The target is a class I SAM-dependent methyltransferase from Candidatus Thioglobus sp.; the binder is a nanobody. Residues are numbered sequentially along each chain.

Target sequence: MSHDQIIKRHQHAFKQFGHHPNALLWSGVKIQYLRFEQLAKIGILSDDSLLDVGCGFADLYFYLKQQGVQTDYQGIDIVKEFITKASSLYPTAKLSTDDIFSLNLRDNSTDYVMLSGALNYVFDDAKINAKQTIERMFATCRKGVAFNLLDDSDHWSNSREDLQTYNKVEVESWVSSLTSNYQLIDNYLDNDFTLLAWKE

Starting binder sequence: EVQLVESGGGLVQPGGSLRLSCTTSTSNFNFVEIGWYRQAPGKQRELVASIILLDETYYADSMKGRFTISRDNARNTVFLEMNNLTTEDTAVYYCNAFKIGPGLKTLDYWGQGTQVTVSS

Predicted starting complex, target first:
């Protein structure tokens, strides 16, 4: 699948994610913020540096500011239209059209690295790319990483041809190979789980 | 604590119109999202329409073109204009809002609901 096909499916999956049958009490925005709540449990504080991988409209930046958590924020996304919109919304935020592999950050250069929603679309080798992305996020962080993924145990999400789902045990094994200090959270939505991983 | 109070429900004939109102108790209108859900008898509650903080609007596909959501920030009120109503629109309509509270937790508020009945 080409880069352009990934971008188109990313936009489509983001919109359709909020229409899950068991989330009828939940808007897409409410679901998104519930995911951010899980990421925040990593312990990020004001003045921590944050790399937001697949930042979309930089909603995570806004979420943290709502409670006075003023991070040294950097957001990246491969979809130019998202970065253009986010820059309009947040003129002072550091935002760029990029992916984590081409972004030239040194290891241990950012306190926390986070990802929400950016790995949930289907393309060739999507799971290999997800593993490599998580590994690169962990290498980049000084303190920890946090990310959410769609759960493949959820029938509705797993039956969708346009959504990439993940096995919790498999993803946990990727994280456990990087650090022994991690936590899996899966009690906030029927179709989503979060990994928090701290660097020792 | 935030309270949401709905009004404007009632009985209307098919093809008719109603305007629902949701008034918030807070003078600080800082919700991330505020809008309307409905629950028909024997059905799950579903999102109808909402306004996101930056004045972006969302409509469920089945409501597009018939329903319009708007707000009056000075009066802390959100409206749902419902046109061309059918019996399938019969439900309790609930105002819902959320914001981010202390500890970065999502705080979710619901009104008590207002009945809309579409019947000839």
């Amino acid at each position: 699948m080409s880069h352009d096909q990934i971008i188109k499916r990313h936009q489509h999956a983001f919109k359709q994610f909020g229409h899950h049958p068991n989330a009828l009490l939940w808007s897409g925005v409410k679901i998104q913020y519930l995911r951010f709540e899980q990421l925040a449990k990593i312990g990020i504080l004001s003045d921590d540096s944050l790399l937001d991988v697949g930042c979309g409209f930089a909603d995570l930046y806004f979420y943290l500011k709502q409670q006075g958590v003023q991070t040294d924020y950097q957001g990246i996304d491969i979809v130019k239209e998202f970065i253009t919109k986010a820059s309009s919304l947040y003129p002072t935020a550091k935002l760029s059209t990029d992916d984590i592999f081409s972004l030239n950050l040194r290891d241990n250069s950012t306190d926390y690295v986070m990802l929400s929603g950016a790995l949930n679309y289907v393309f060739d080798d999507a799971k290999i790319n997800a593993k490599q992305t998580i590994e690169r996020m962990f290498a980049t962080c000084r303190k920890g990483v946090a990310f959410n993924l769609l759960d493949d145990s959820d029938h509705w999400s797993n039956s969708r041809e346009d959504l990439q789902t993940y096995n919790k045990v498999e993803v946990e094994s990727w994280v456990s190979s990087l650090t022994s200090n991690y936590q899996l959270i899966d009690n906030y939505l029927d179709n989503d789980f979060t990994l928090l991983a701290w660097k020792e | 604590e935030v309270q949401l109070v709905e009004s404007g429900g009632g009985l209307v004939q098919p093809g008719g119109s109603l305007r629902l109102s949701c008034t918030t108790s807070t003078s600080n209108f800082n919700f991330v999202e505020i809008g309307w859900y409905r629950q028909a008898p024997g059905k799950q509650r579903e999102l109808v329409a909402s306004i996101i903080l930056l004045d972006e609007t969302y409509y469920a596909d089945s409501m597009k073109g018939r329903f319009t959501i708007s707000r009056d920030n000075a009066r802390n009120t959100v409206f749902l204009e419902m046109n061309n109503l059918t019996t399938e629109d019969t439900a309790v309509y609930y105002c819902n809002a959320f914001k981010i509270g202390p500890g970065l937790k999502t705080l979710d508020y619901w009104g008590q609901g207002t009945q809309v009945t579409v019947s000839s």

Everything said here about structure or binding comes from computational prediction, not from measurement.

**Mutant 1: F98->A**

The starting design is the first parent sequence. Its F98, in CDR3, packs against V29, K30 and Y33 of the target. The edit replaces the aromatic ring with a single methyl group. Would F98->A be a step backward for this binder?

Prediction: Yes, binding is expected to worsen. The modelled pose shifts, and A98 now rests on the target's W26 instead of its three former partners. Alanine is probably too small to fill the space the ring occupied. The parent sequence stays as it was.

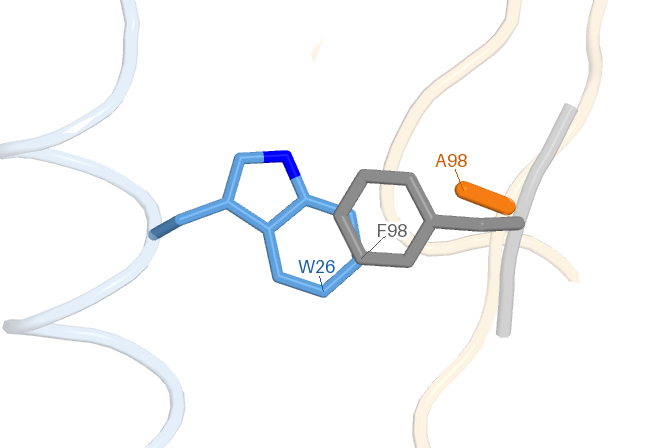
F98->A, with the old binder laid onto the new pose: old side chain gray, new one orange, target residue W26 blue. Throughout, dashed lines are the polar contacts of just the one model drawn; the text counts only contacts that most of the models share.

**Mutant 2: T57->L/Y58->E/T106->L**

Three edits arrive together. In CDR2, T57 and Y58 have no steady contact with the target. In CDR3, T106 hydrogen-bonds to the target's E37 through both its backbone and its side chain. What's the binding verdict on T57->L/Y58->E/T106->L?

Prediction: Favorable, with stronger binding expected. L106 keeps the backbone hydrogen bond to E37 and now packs against Y33 and L34. L57 only grazes L89, and E58 still has no steady partner. Elsewhere, the binder's L54 gains packing on F62, while L53 loses its own; Y37 gives up its packing on L25 and its hydrogen bond to that residue's backbone. The greasy L106 plausibly suits its new neighbors, but the three edits cannot be credited separately. This mutant becomes the parent sequence.

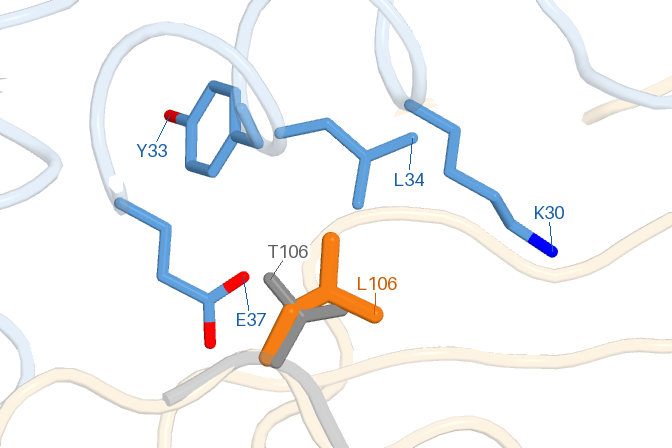
T106->L, with target residues K30, Y33, L34 and E37.

**Mutant 3: I52->L**

I52, in CDR2, packs against the target's V29. Leucine has the same number of atoms and is just as greasy, but it branches one carbon further along the side chain. Rank I52->L against the running best: which binds the target more strongly?

Prediction: The parent sequence, by a large margin in the computed ranking. The model finds no trustworthy placement for the mutant, so its contacts cannot be read. Since size and polarity hardly change, the shape of the side chain is the likeliest culprit. The edit is dropped.

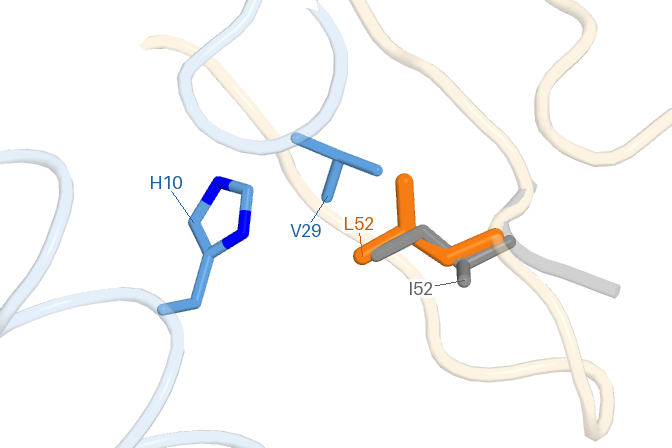
I52->L, laid onto the earlier design's pose, with target residues H10 and V29.

**Mutant 4: I100->V**

I100, in CDR3, packs against Y33, Y63 and Q66 of the target, and its backbone hydrogen-bonds to Q67. The edit trims one carbon from the side chain. Indicate whether I100->V raises, lowers, or preserves binding to the target.

Prediction: It raises predicted binding. V100 keeps all of those contacts and adds packing on Q67. Two contacts disappear elsewhere: the binder's Y37 no longer packs on W26, and its N96 loses a hydrogen bond to K30. Perhaps the slightly smaller side chain simply fits better among these neighbors. This mutant becomes the parent sequence.

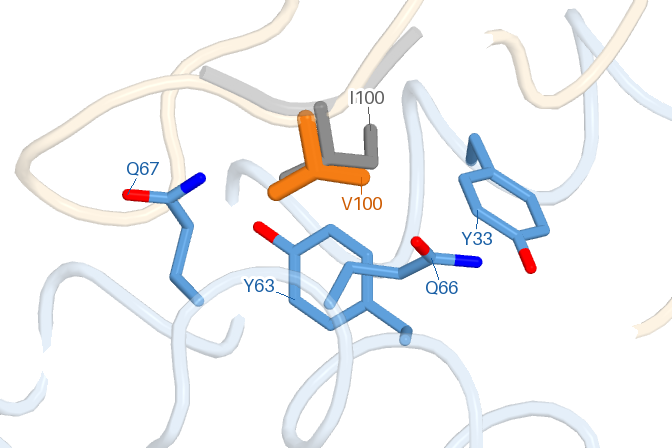
I100->V, with target residues Y33, Y63, Q66 and Q67.

**Mutant 5: N28->I**

N28 sits in CDR1 and has no steady contact with the target. The edit swaps a polar side chain for a greasy one. Is binding to the target diminished in the N28->I variant?

Prediction: Yes, it is expected to be diminished. I28 finds no steady partner either. At a distance, the binder's Y59 gains packing on H10, while Y37 loses a hydrogen bond to the backbone of S27. These changes do not clearly explain the result. The parent sequence is kept.

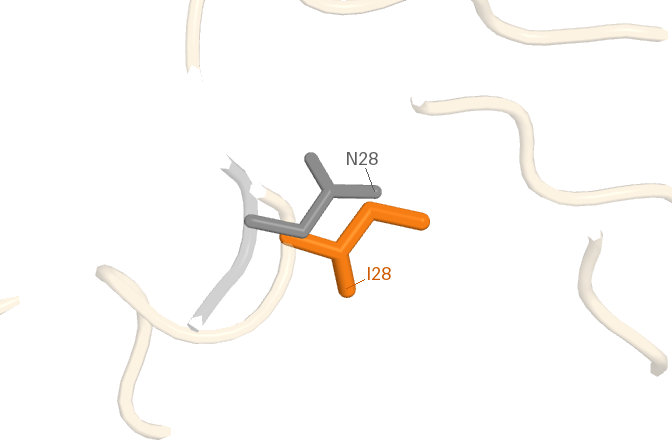
N28->I, with no target residue close enough to be drawn.

**Mutant 6: L53->F**

L53, in CDR2, makes only marginal contact with the target's F62. The edit puts a larger, aromatic side chain there. Would L53->F be a step backward for this binder?

Prediction: No, more like standing still; predicted binding is about the same. F53 touches F62 as lightly as leucine did. The added bulk appears to find nothing new to hold, which fits the flat outcome. The parent sequence is unchanged.

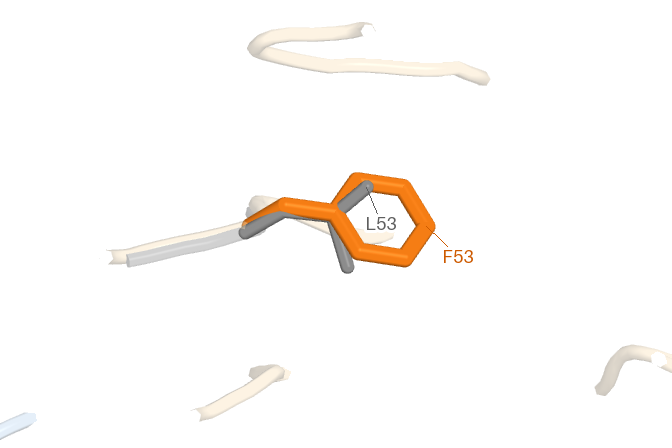
L53->F, with no target residue close enough to be drawn.

**Mutant 7: F98->M**

Position 98 returns, with F98 still packed against V29, K30 and Y33 of the target. Methionine is long, flexible and greasy, but not aromatic. What's the binding verdict on F98->M?

Prediction: Unfavorable, with much weaker binding expected. No dependable pose emerges, so there are no new contacts to compare. Methionine is far bulkier than alanine, so the loss here hints that this site needs a rigid aromatic ring and not merely greasy volume. The parent sequence keeps F98.

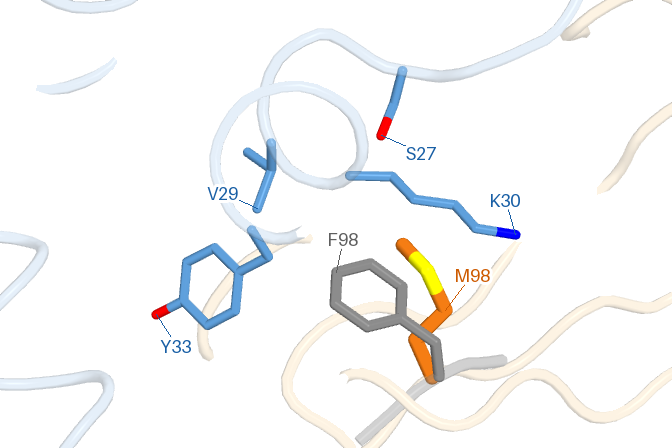
F98->M, laid onto the earlier design's pose, with target residues S27, V29, K30 and Y33.

**Mutant 8: P102->E**

P102, in CDR3, just brushes the target's Q67. The edit introduces a negatively charged side chain. Rank P102->E against the running best: which binds the target more strongly?

Prediction: Neither; the two look equivalent in the computed ranking. The backbone of E102 now hydrogen-bonds to Q67, yet this brings no predicted gain. The charge seems to be tolerated, perhaps because the side chain itself has no steady partner. The parent sequence keeps P102.

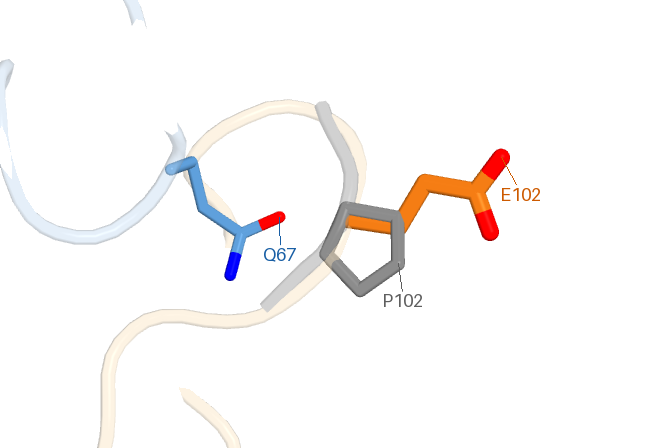
P102->E, with target residue Q67.

**Mutant 9: Y59->H/V100->P/P102->Y**

Three edits are made at once. Y59, in CDR2, packs against D4 and I7 of the target. V100 packs against Y33, Y63, Q66 and Q67, with a backbone hydrogen bond to Q67. P102 lightly touches Q67. Indicate whether Y59->H/V100->P/P102->Y raises, lowers, or preserves binding to the target.

Prediction: It lowers predicted binding, and by a lot. The model offers no reliable pose, so the fate of each contact is unknown. Replacing V100 with rigid proline puts a well-connected position at risk, but the blame cannot be divided among the three edits. The parent sequence stands.

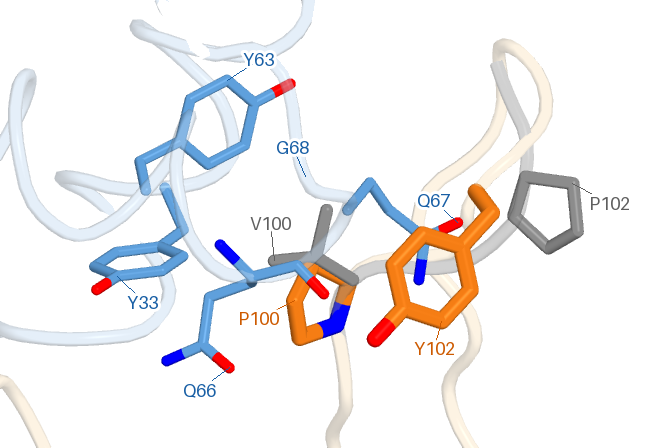
V100->P/P102->Y, laid onto the earlier design's pose, with target residues Y33, Y63, Q66, Q67 and G68.

**Mutant 10: P102->F**

Here P102, with its slight contact to the target's Q67, is replaced by a large aromatic residue, and nothing else changes. Is binding to the target diminished in the P102->F variant?

Prediction: Yes, diminished binding is expected. The backbone of F102 hydrogen-bonds to Q67, just as that of E102 did, while the binder's Y37 loses its hydrogen bond to the backbone of S27. The ring itself gains no packing, so a bulky greasy group may be poorly placed here, though the contacts do not settle it. The edit is not carried forward.

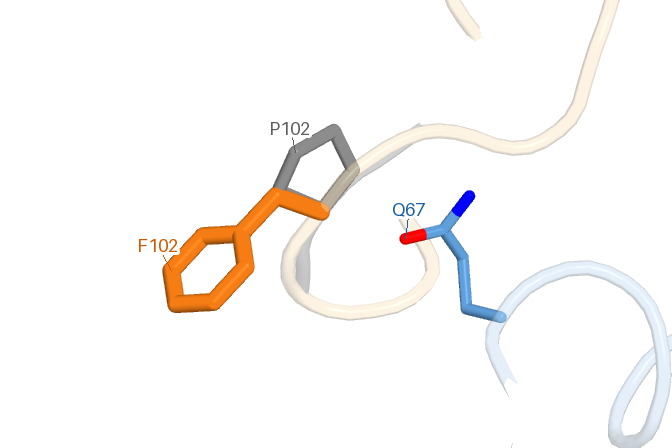
P102->F, with target residue Q67.

**Mutant 11: I52->V**

I52 still packs against the target's V29. Valine is one carbon shorter but branches at the same point as isoleucine, right beside the backbone. Would I52->V be a step backward for this binder?

Prediction: No, it amounts to standing still, with predicted binding about the same. V52 keeps the packing on V29. The shared branching may be why valine is tolerated where leucine was not. With no gain, the parent sequence keeps I52.

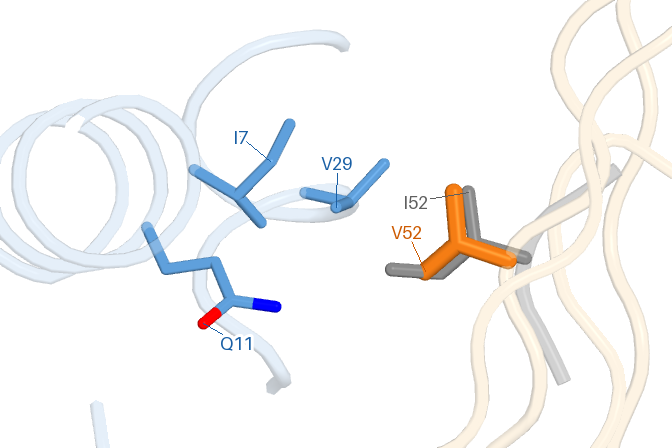
I52->V, with target residues I7, Q11 and V29.

**Mutant 12: L57->T/F98->G/L106->V**

Three edits come together, each to a smaller side chain. L57 packs against the target's H3. F98 packs against V29, K30 and Y33. L106 packs against Y33, L34 and E37, and its backbone hydrogen-bonds to E37. What's the binding verdict on L57->T/F98->G/L106->V?

Prediction: Unfavorable, with far weaker binding expected. The pose is too uncertain to read any contacts from it. Glycine removes the aromatic side chain at 98 entirely, which agrees with the losses seen for alanine and methionine, but the other two edits may contribute as well. The parent sequence is retained.

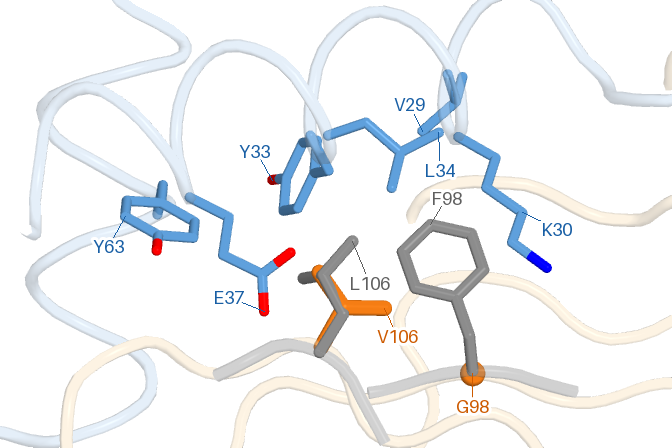
L106->V/F98->G, laid onto the earlier design's pose, with target residues V29, K30, Y33, L34, E37 and Y63.

**Mutant 13: L54->I**

L54, in CDR2, packs against I7 and F62 of the target. The edit keeps the size and greasiness and changes only the branching. Rank L54->I against the running best: which binds the target more strongly?

Prediction: Neither; they are computed to be equivalent. I54 holds on to F62 but lets go of I7, and the neighboring D55 of the binder loses its packing on F62. Leucine and isoleucine are so alike in size and polarity that a flat result is unsurprising. The parent sequence keeps L54.

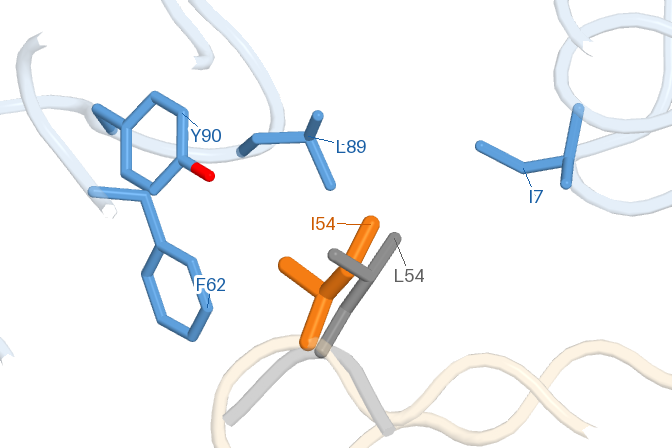
L54->I, with target residues I7, F62, L89 and Y90.

**Mutant 14: Y59->L**

Y59, in CDR2, packs against D4 and I7, near the start of the target chain. The edit removes the ring and its hydroxyl but keeps a greasy side chain. Indicate whether Y59->L raises, lowers, or preserves binding to the target.

Prediction: It preserves predicted binding. L59 packs on I6 instead, and the binder's D55 forms a salt bridge with K65. One greasy contact seems to stand in for another, so tyrosine does not look essential here. The parent sequence is unchanged.

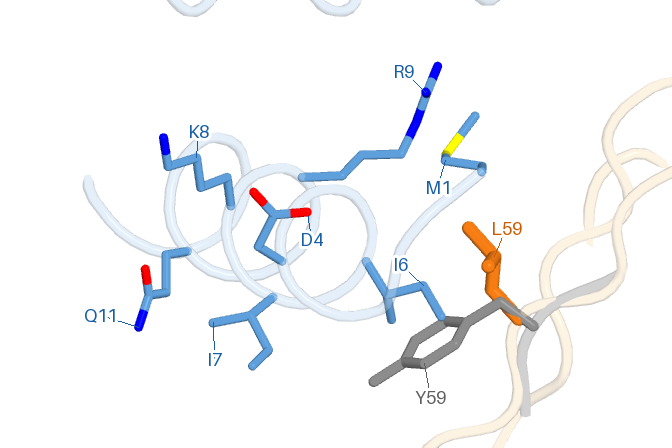
Y59->L, with target residues M1, D4, I6, I7, K8, R9 and Q11.

**Mutant 15: I52->T**

I52, packed on the target's V29, is now replaced by threonine, which is about the size of valine and branches at the same point, but carries a polar hydroxyl. Is binding to the target diminished in the I52->T variant?

Prediction: No; it is expected to be enhanced. T52 still packs on V29. Nearby, E56 of the binder forms a salt bridge with K15, and E58 packs on S27 and hydrogen-bonds to the backbone of G28. In exchange, Y37 loses its hydrogen bond to the backbone of S27, and L54 and D55 lose their packing on F62. The new polar and charged contacts may outweigh those losses. This mutant becomes the parent sequence.

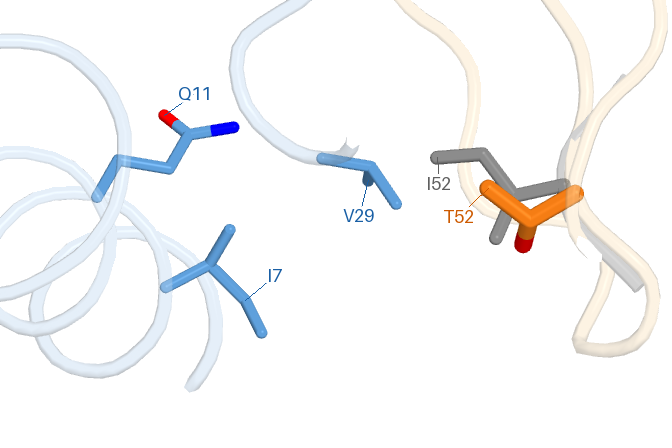
I52->T, with target residues I7, Q11 and V29.

**Mutant 16: L104->Y**

L104, in CDR3, packs against A40, Y63, L64, Q67 and V69 of the target, and its backbone hydrogen-bonds to Y63. The edit brings in a larger side chain with a hydroxyl. Would L104->Y be a step backward for this binder?

Prediction: Yes, a large one, with binding expected to worsen sharply. Y104 keeps most of the packing but loses V69, and its backbone hydrogen bond moves to Q67. Nearby, L106 loses its backbone hydrogen bond to E37 and its packing there, and V100 leaves Q66. Y37 and L54 regain contacts with S27 and F62, without rescuing the prediction. Tyrosine is probably too bulky for this mostly greasy site. The parent sequence stands.

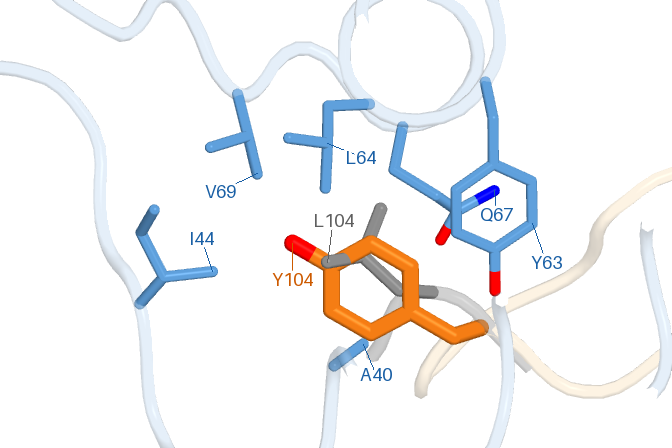
L104->Y, with target residues A40, I44, Y63, L64, Q67 and V69.

**Mutant 17: G101->D**

G101, in CDR3, has no side chain and only skims the target's Q67. The edit adds a negatively charged one. What's the binding verdict on G101->D?

Prediction: Unfavorable, with far weaker binding expected. D101 touches Q67 no more than glycine did. Around it, the binder's D61 loses a hydrogen bond to H19, V100 its packing on Q66, and L106 its packing on K30. Any side chain may crowd this spot, but the contacts alone hardly account for so large a drop. The parent sequence keeps G101.

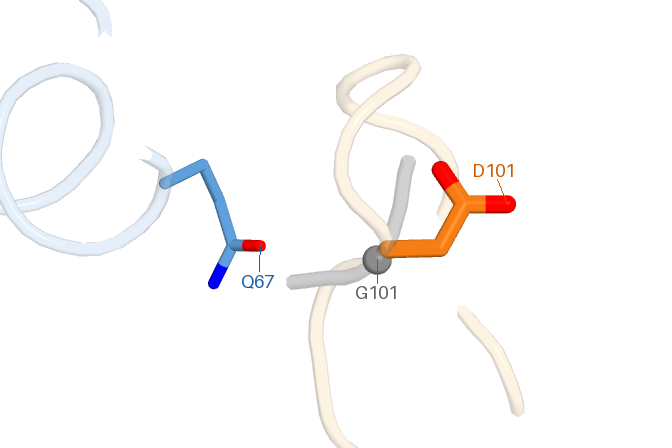
G101->D, with target residue Q67.

**Mutant 18: P102->L/L104->V/L106->S**

Three CDR3 edits are combined. P102 grazes the target's Q67. L104 has the packing and backbone hydrogen bond described for mutant 16. L106 packs against K30, Y33, L34 and E37, with a backbone hydrogen bond to E37. Rank P102->L/L104->V/L106->S against the running best: which binds the target more strongly?

Prediction: The parent sequence, far more strongly in the computed ranking. L102 does pack on Q67, but V104 only lightly touches E37, Y63 and Q67, and S106 keeps just a hydrogen bond to E37. V100 loses its backbone hydrogen bond to Q67, T52 its packing on V29, and D61 its hydrogen bond to H19, while Y37 gains contacts with L25 and K30. Smaller side chains at 104 and 106 probably give up greasy contact, though no single edit can be held responsible.

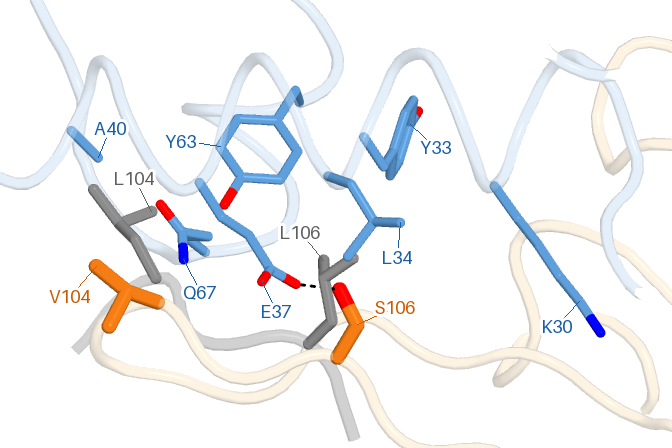
L104->V/L106->S, with target residues K30, Y33, L34, E37, A40, Y63 and Q67.

**What this target wants from a binder**

The best design overall is mutant 15, which differs from the start by I52->T, T57->L, Y58->E, I100->V and T106->L. It is predicted to bind far more strongly than the starting design.

Final binder sequence: EVQLVESGGGLVQPGGSLRLSCTTSTSNFNFVEIGWYRQAPGKQRELVASITLLDELEYADSMKGRFTISRDNARNTVFLEMNNLTTEDTAVYYCNAFKVGPGLKLLDYWGQGTQVTVSS

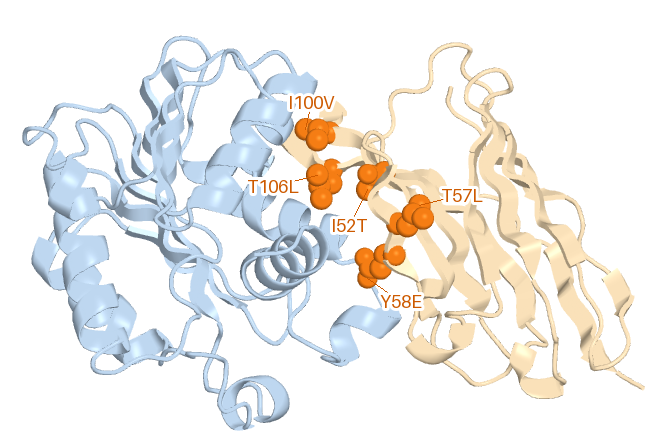
The whole final complex, with the target pale blue, the binder pale orange, and the side chains that differ from the start shown as orange spheres.

The predictions favor a CDR3 that presents greasy side chains to the target's helices. Position 98 calls for phenylalanine against V29, K30 and Y33: alanine and methionine each lose alone. Position 104 favors leucine; tyrosine fails alone, and valine fails in company. Valine edges out isoleucine at 100. Leucine looks good at 106, but it was only ever tested alongside other edits.

In CDR2, position 52 favors a small side chain branched next to the backbone: threonine is best, isoleucine and valine are about equal, and leucine is strongly disfavored. Around it, charged and polar partners complete the modelled interface: E56 with K15, E58 with Q16, S27 and G28, and D61 with H19. E33 with S27 and D108 with K30 do similar work elsewhere. None of these pairs was tested on its own.

Some positions are forgiving: phenylalanine at 53, isoleucine at 54, leucine at 59 and glutamate at 102 change little. The predictions advise against aspartate at 101, phenylalanine at 102 and isoleucine at 28, even though the contacts only partly explain why.